# Designing a minibinder for 4-hydroxyphenylpyruvate dioxygenase

Target, 4-hydroxyphenylpyruvate dioxygenase from Pseudomonadota: MQRSQPAAQSASSTQAAQGETAHGETTPVAPGLDYRAIDHIALAVVDLEAAVQLFTHVLGFRLMARRHIQGRKTGMRSAELESGGGLKFVLCQGTEPESQVSRLVSEFGPGVAHIALEVDDVAQTVDELRRRGMGFDTSVIEGPGLTQSFTSRDRNTGLSFEIIKRNGEHGFVDDNIQSLFDQLEKSDAY

Starting binder: QRPPASRVRFTVKFPSNSTREEIMDAFQRALESAKDEPEVDINIDFDDDDDDDDDDFFDLLFWLLL

This is the structural model for those sequences.
């Protein structure tokens, strides 16, 4: 059973917002929901090194970076993987049982932690998704290299979505950020 | 003849009254600074005082890497 008779006459010269037009059939994408790409997929895994071996040895990804992020009580290790065609995965393992990644794996099993969706305007996308009932765990976070926000995790799918736009702009640092940035000078890499 | 170490380490310290947004933004800047480095350790540290911190917030910071 396919549908009622919407398109009697139609759609005739009312334009679609900006979408493609397939005569009277396709609904235009709502503003702020035109996702340009999947920027990356983050996986929460049980054993990071085994997962890296799978991705590099079997699936043919390149290992681009490893990170260890340590907070006061918990942390994680991650590995960034990229295919020849530009697909990006980030594999994450918590370093302690209390780590967020470890708790995610314990509750939902290993798998996709979040999918990052690239958009042109993060704030507009977040506003529209909120209007549609999406919860967000973060505000819109603007930094020098990227703007991002994370949806609340859906218990039925186990997924969170990251709404992201990578900025190529010249760094402009306001006063609050400048005071925190000055604390980075203790790294030996500079 | 081999390089001594290819690992880069950042320590990001915060005043005890830093807001979550300031912490997230500083973390994001540290990651951007290290984006081309193949191996990076990032340590998040409040000042030397051993106060109660919001542990749930620090767990969430790790997702901001991505």
């Amino acid at each position: 059973m396919q549908r009622s008779q919407p398109a009697a006459q139609s759609a005739s010269s009312t334009q679609a917002a900006q979408g493609e037009t397939a005569h009277g059939e396709t609904t235009p994408v709502a503003p702020g929901l035109d996702y340009r790409a999947i920027d990356h997929i983050a996986l929460a895994v049980v054993d990071l090194e085994a997962a890296v071996q799978l991705f590099t040895h079997v699936l043919g990804f390149r290992l681009m970076a490893r990170r260890h992020i340590q907070g006061r009580k918990t942390g994680m290790r991650s590995a960034e993987l990229e295919s020849g065609g530009g697909l990006k995965f980030v594999l994450c393992q918590g370093t302690e049982p209390e780590s967020q990644v470890s708790r995610l794996v314990s509750e939902f099993g290993p798998g996709v932690a979040h999918i990052a969706l690239e958009v042109d305007d993060v704030a507009q996308t977040v506003d529209e998704l909120r209007r549609r009932g999406m919860g967000f765990d973060t505000s819109v976070i603007e930094g020098p290299g990227l703007t991002q926000s994370f949806t609340s995790r859906d218990r039925n799918t186990g997924l969170s979505f990251e709404i992201i736009k990578r900025n190529g702009e010249h760094g402009f640092v306001d006063d609050n950020i400048q005071s925190l940035f000055d604390q980075l000078e203790k790294s030996d890499a500079y | 003849q081999r390089p001594p170490a290819s690992r880069v380490r950042f320590t990001v310290k915060f005043p005890s009254n830093s807001t979550r947004e300031e912490i997230m933004d500083a973390f994001q800047r540290a990651l951007e600074s290290a984006k081309d480095e193949p191996e990076v350790d990032i340590n998040i540290d409040f000042d030397d005082d051993d106060d109660d911190d919001d542990d749930d917030f620090f767990d969430l910071l790790f997702w901001l890497l991505l």

None of these binders has been made or tested, so every structure and outcome is a prediction.

## 1. I44V, L66Q

The starting binder has no reliable pose, so its strand residue I44 and terminal L66 have no assignable contacts. What do these swaps do?

Prediction: The modelled interface improves, and this variant becomes the current lead. V44 pairs its backbone with target Q70, and Q66 rests against target H114. Either swap could be responsible.

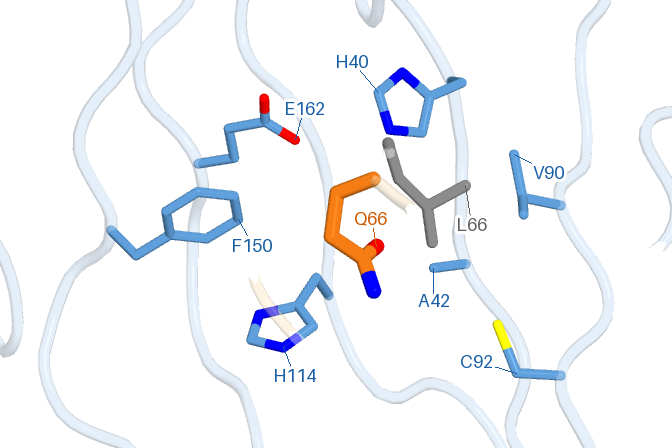
L66Q near target H40, C92 and H114, with the old side chain gray, the new one orange and target residues blue. Throughout, dashed lines are the polar contacts of just the one model drawn; the text counts only contacts that most of the models share.

## 2. A26W, Q28Y, I42R, W63M

Binder A26 has no steady contact, Q28 hydrogen-bonds to target G143, L146 and Q148, I42 lies against target I69, and W63 meets target H114 and F150. What if all four change?

Prediction: Computed binding drops sharply, and no reliable pose remains. Disrupted packing is plausible, but the culprit is unknown.

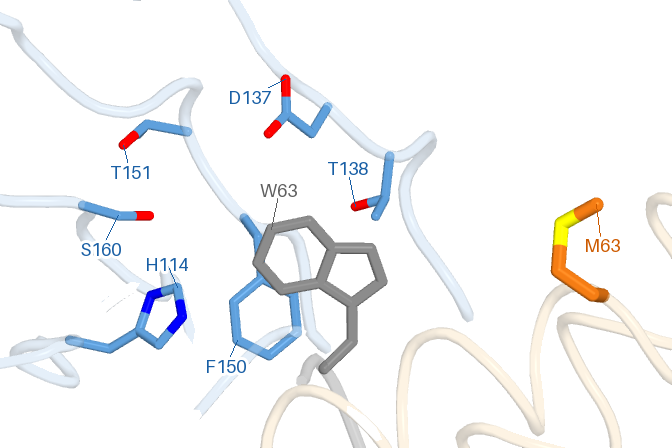
W63M, overlaid on the lead's pose, near target H114 and F150.

## 3. L61K, F62W

In the binder's second helix, L61 grazes target I69, while F62 contacts target V101, L104, A113 and H114. How do a charge and a larger ring fare?

Prediction: The variant underperforms in silico, and its pose is uncertain. Tryptophan may be too bulky, or lysine may weaken the binder's own packing.

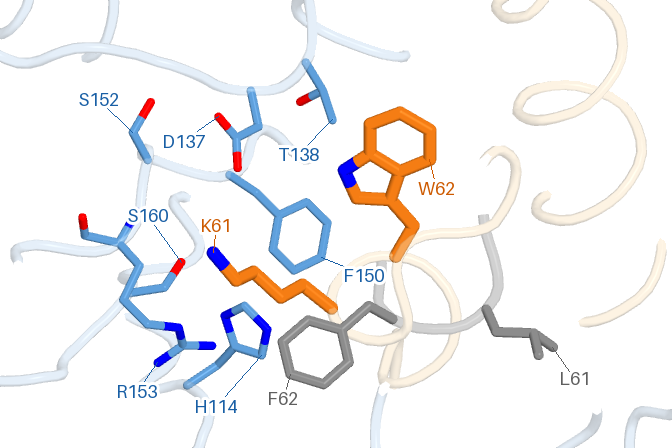
F62W and L61K, overlaid on the lead's pose, near target H114 and F150.

## 4. D55Q, W63R

On that same helix, D55 has no steady partner and W63 leans on target H114 and F150. What follows from swapping both?

Prediction: Computed binding goes up, and both swaps stay. In a shifted pose, Q55 hydrogen-bonds to target T74. R63 still touches target F150, adding a salt bridge to D137 and hydrogen bonds to S160 and the T151 backbone. These polar partners probably suit arginine, despite the like charge of target R153 nearby.

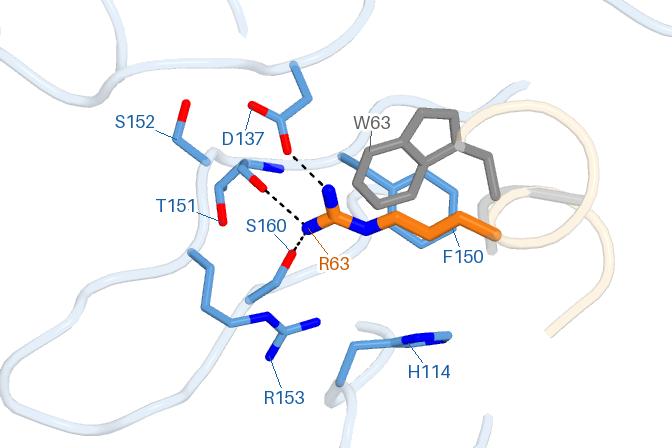
W63R among target D137, F150, T151, R153 and S160.

## 5. R9N, T11I, M24I, Q66I

Binder R9 and T11, in the first strand, hydrogen-bond to target Y190 and S187, and M24 brushes target I141. Q66 contacts target H40, M76 and C92 and hydrogen-bonds to Q100. What do these swaps bring?

Prediction: The modelled interface deteriorates. The pose moves, with I24 against target I141 and I66 reaching target V90 and H114. The added packing apparently cannot offset the lost bonds to target Y190, S187 and Q100.

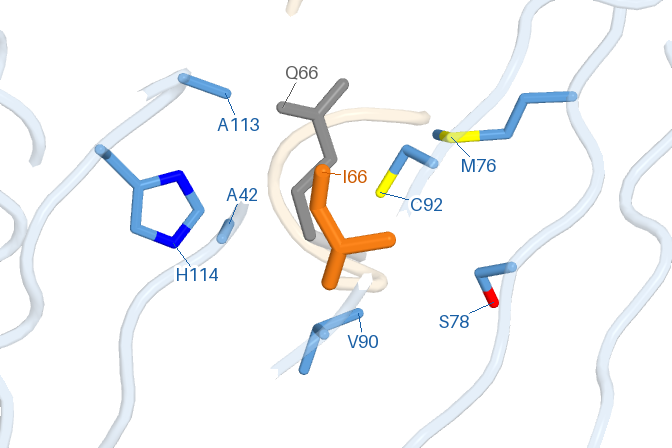
Q66I among target M76, V90, C92 and H114.

## 6. R9K, F10N, E22R, F46S

Binder R9 and F46 make backbone hydrogen bonds with target Y190 and R72, while F10 and E22 lack steady contacts. How does the variant compare?

Prediction: It is computed to be strongly unfavorable, with no dependable pose. Contacts offer no explanation, though losing both phenylalanines could destabilize the binder's fold.

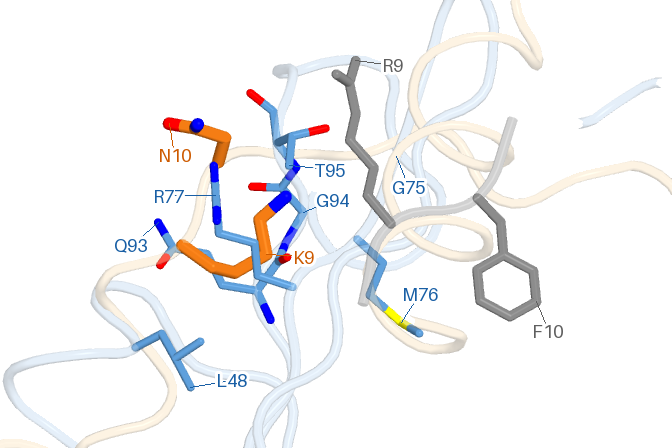
F10N and R9K, overlaid on the lead's pose, with target M76, R77 and Q93.

## 7. R7Y, R63H

Binder R7 skims target Y190, and R63 engages target D137, F150, T151 and S160. What happens with rings at both positions?

Prediction: Computed binding falls steeply, and the pose becomes unreliable. Histidine, shorter and mostly neutral, probably cannot replace the salt bridge, although R7Y may contribute.

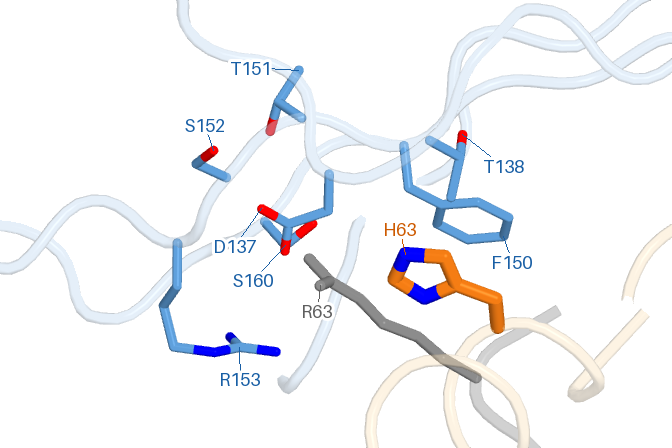
R63H near target D137, F150 and S160.

## 8. Q28H, E39Y

Q28, in the binder's first helix, lightly touches target I141 to P144 and Q148. E39, in its second strand, lies against target R66. What do these replacements do?

Prediction: The variant underperforms in silico. H28 gains packing and hydrogen bonds around target G143 and Q148, and Y39 still meets target R66. However, the pose shifts and contacts with target I69, K73 and P144 disappear, perhaps outweighing the gains.

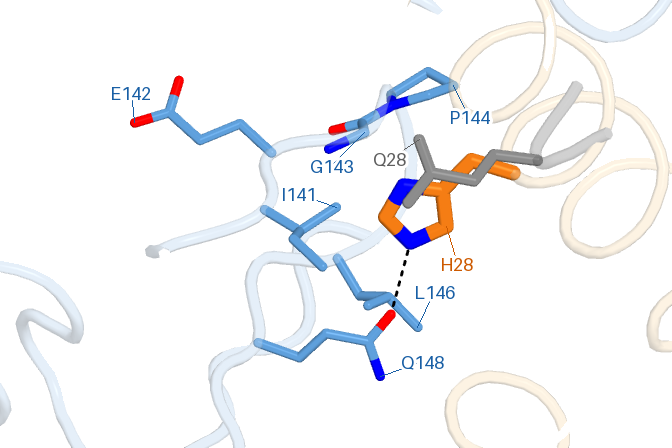
Q28H beside target I141, G143, L146 and Q148.

## 9. R29F

Binder R29, in the first helix, only brushes target P144. How does phenylalanine compare?

Prediction: Computed binding is essentially unchanged, so the current lead stands. F29 reaches target I177 and F181, while binder D52 loses its salt bridge to target K73. The effects may cancel.

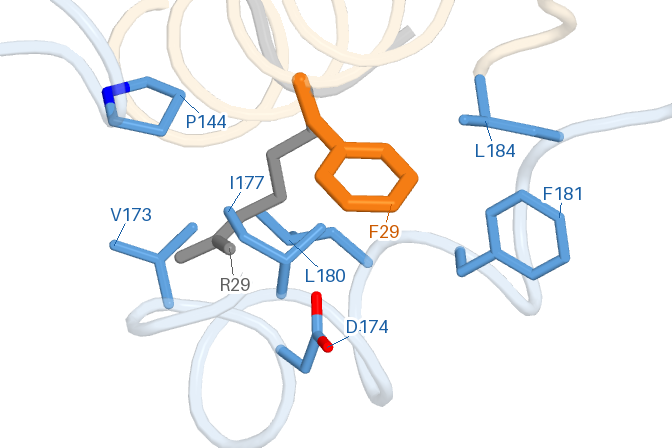
R29F near target P144, I177 and F181.

## 10. F62I

Binder F62 now sits against target I69, T74 and G75. What does a smaller, branched side chain do?

Prediction: This swap is computed to be favorable and is kept. I62 contacts target I69, M76 and Q100, and binder A34 and F58 gain contacts along the target's strand, though the D52 salt bridge goes. Isoleucine probably fits this space better than a ring, consistent with variant 3.

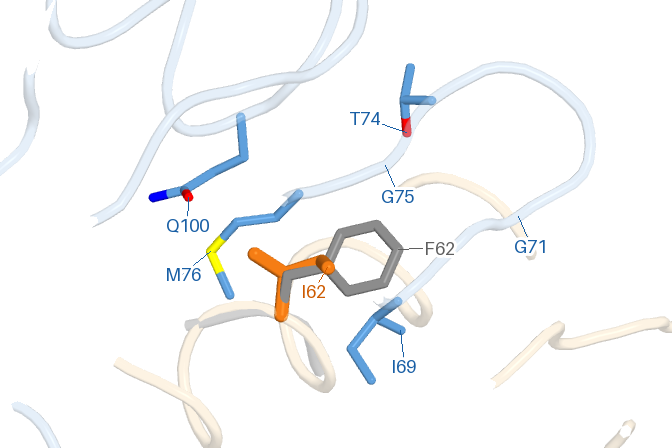
F62I among target I69, G75, M76 and Q100.

## 11. R2F, K35E, V40I, D49N

In the binder's loops, R2 has no steady contact, K35 makes a backbone hydrogen bond with target R67, and D49 forms a salt bridge with target R72. V40 pairs with target R66 and H68. What is the combined effect?

Prediction: Computed binding goes down. F2 finds no partner and I40 keeps the pairing. E35 trades target R67 for H170, and N49 only hydrogen-bonds to target R72. Looser holds on these arginines may explain the decline.

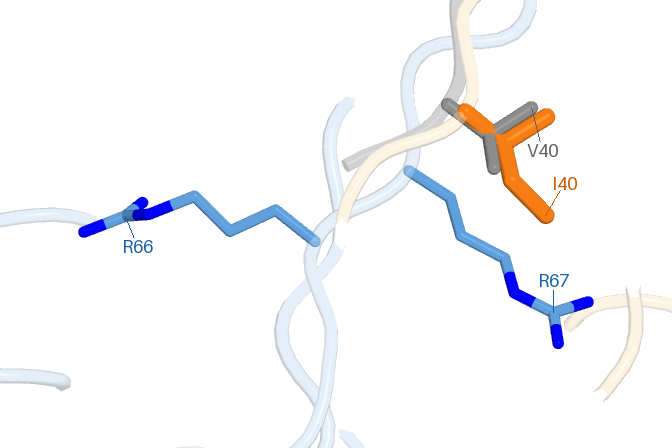
V40I beside target R66 and R67.

## 12. Q28L, A34L, D50Y, F58H

Binder Q28 contacts target P144 and Q148, A34 makes a backbone hydrogen bond with target R67, D50 grazes target R72, and F58 covers target I69 to G71, T74 and G75. How do the swaps fare together?

Prediction: The variant outperforms the current lead in silico and replaces it. L28 settles on target I141 and G143, L34 keeps its bond, Y50 lies against target K73, and H58 hydrogen-bonds to target T74. Nonpolar packing and new hydrogen bonds may both help.

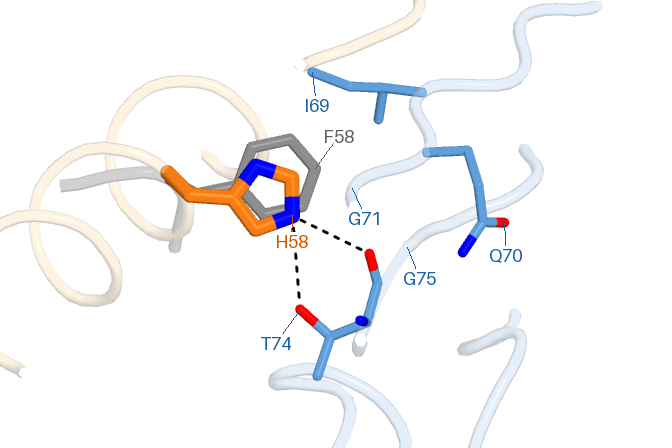
F58H near target I69, T74 and G75.

## 13. E37I, N43K

Binder loop residue E37 makes a backbone hydrogen bond with target R67, and strand residue N43 barely reaches target Q70. What comes of swapping them?

Prediction: The modelled interface improves, and both swaps carry forward. Their own contacts are unchanged, so the benefit looks indirect: binder R9, K13 and P38 gain bonds to target S187, E185 and R67, respectively.

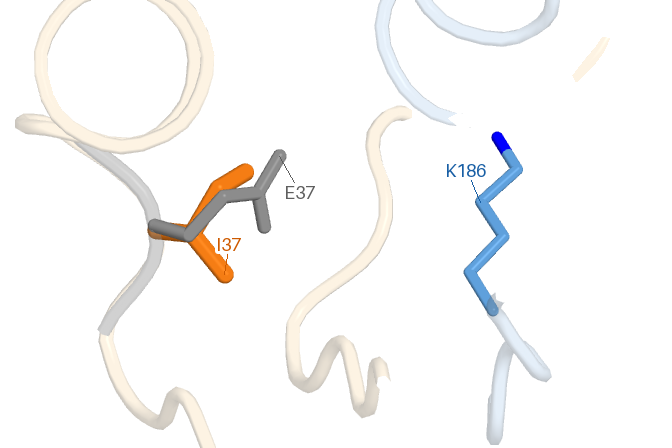
E37I shown with target K186.

## 14. R29Q, D41T

Binder R29 now rests on target P144 and L180, while D41 skims target H68. What if both lose their charge?

Prediction: The pair is computed to be unfavorable. T41 packs against target H68, but Q29 only grazes its neighbors. The new bonds to target S187 and E185 vanish, possibly accounting for the loss.

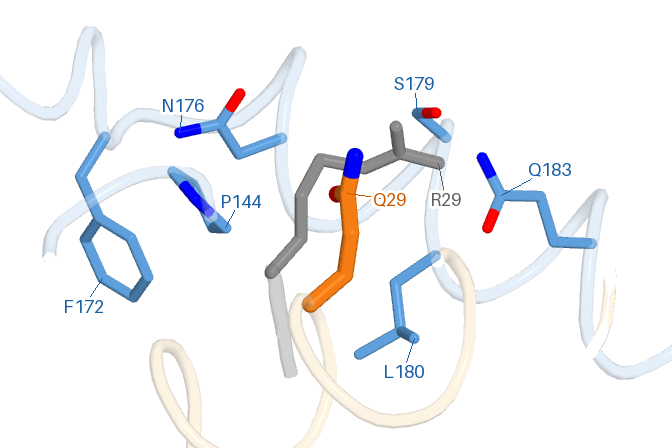
R29Q near target P144, N176, S179 and L180.

## 15. R63M, Q66H

Binder R63 bonds to target D137, T151 and S160, and Q66 to target H40 and Q100. How do methionine and histidine compare?

Prediction: Computed binding goes far down, and the pose shifts. M63 merely brushes target Q100 and F150, while H66 keeps target H40 but loses the Q100 bond. Losing arginine's polar network is a likely cause, though neither swap is isolated.

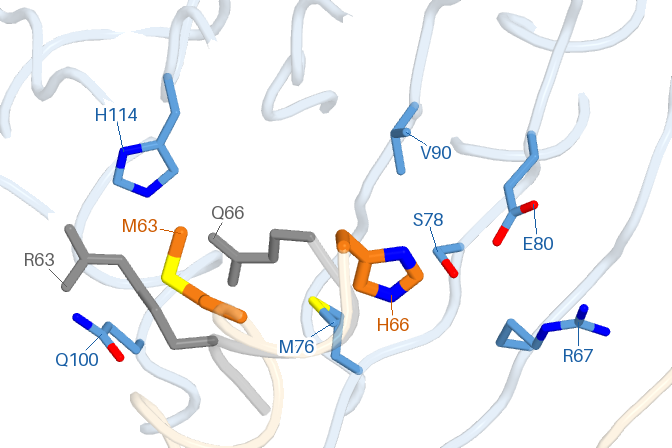
Q66H and R63M with target M76, V90 and Q100.

## What this target wants from a binder

Variant 13 is the best overall, with a confident modelled interface and predicted binding far above the start: QRPPASRVRFTVKFPSNSTREEIMDAFLRALESLKDIPEVDIKVDFDDDYDDDDQDFHDLLIRLLQ

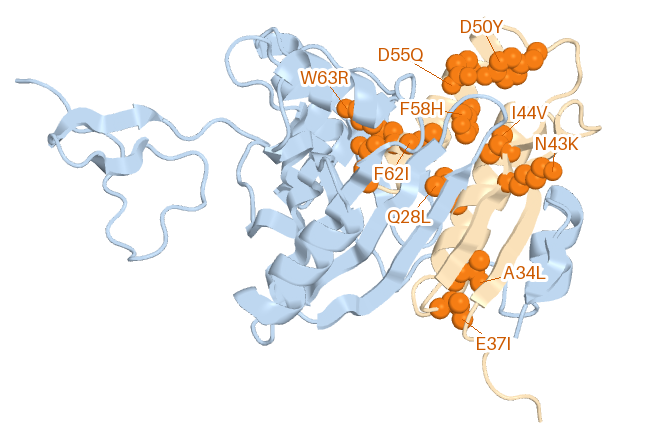
The final complex, with the target pale blue, the binder pale orange and changed side chains as orange spheres.

The predictions favor backbone pairing along two target segments: binder residues 38 to 44 with R66 to Q70, and binder R9 and T11 with S187 and E185. Nonpolar side chains at binder positions 10, 12, 26, 28, 30 and 34 cover target I141, F181 and L184.

At the binder's C-terminal end, the models favor polar Q55 and H58 facing target T74, a branched aliphatic residue at 62 against target I69 and M76, arginine at 63 for target D137, and glutamine at 66 for target Q100. Only F62I is shown to help on its own.

The predictions argue against rings at 62, replacing R63, and gaining local packing at the expense of strand pairing.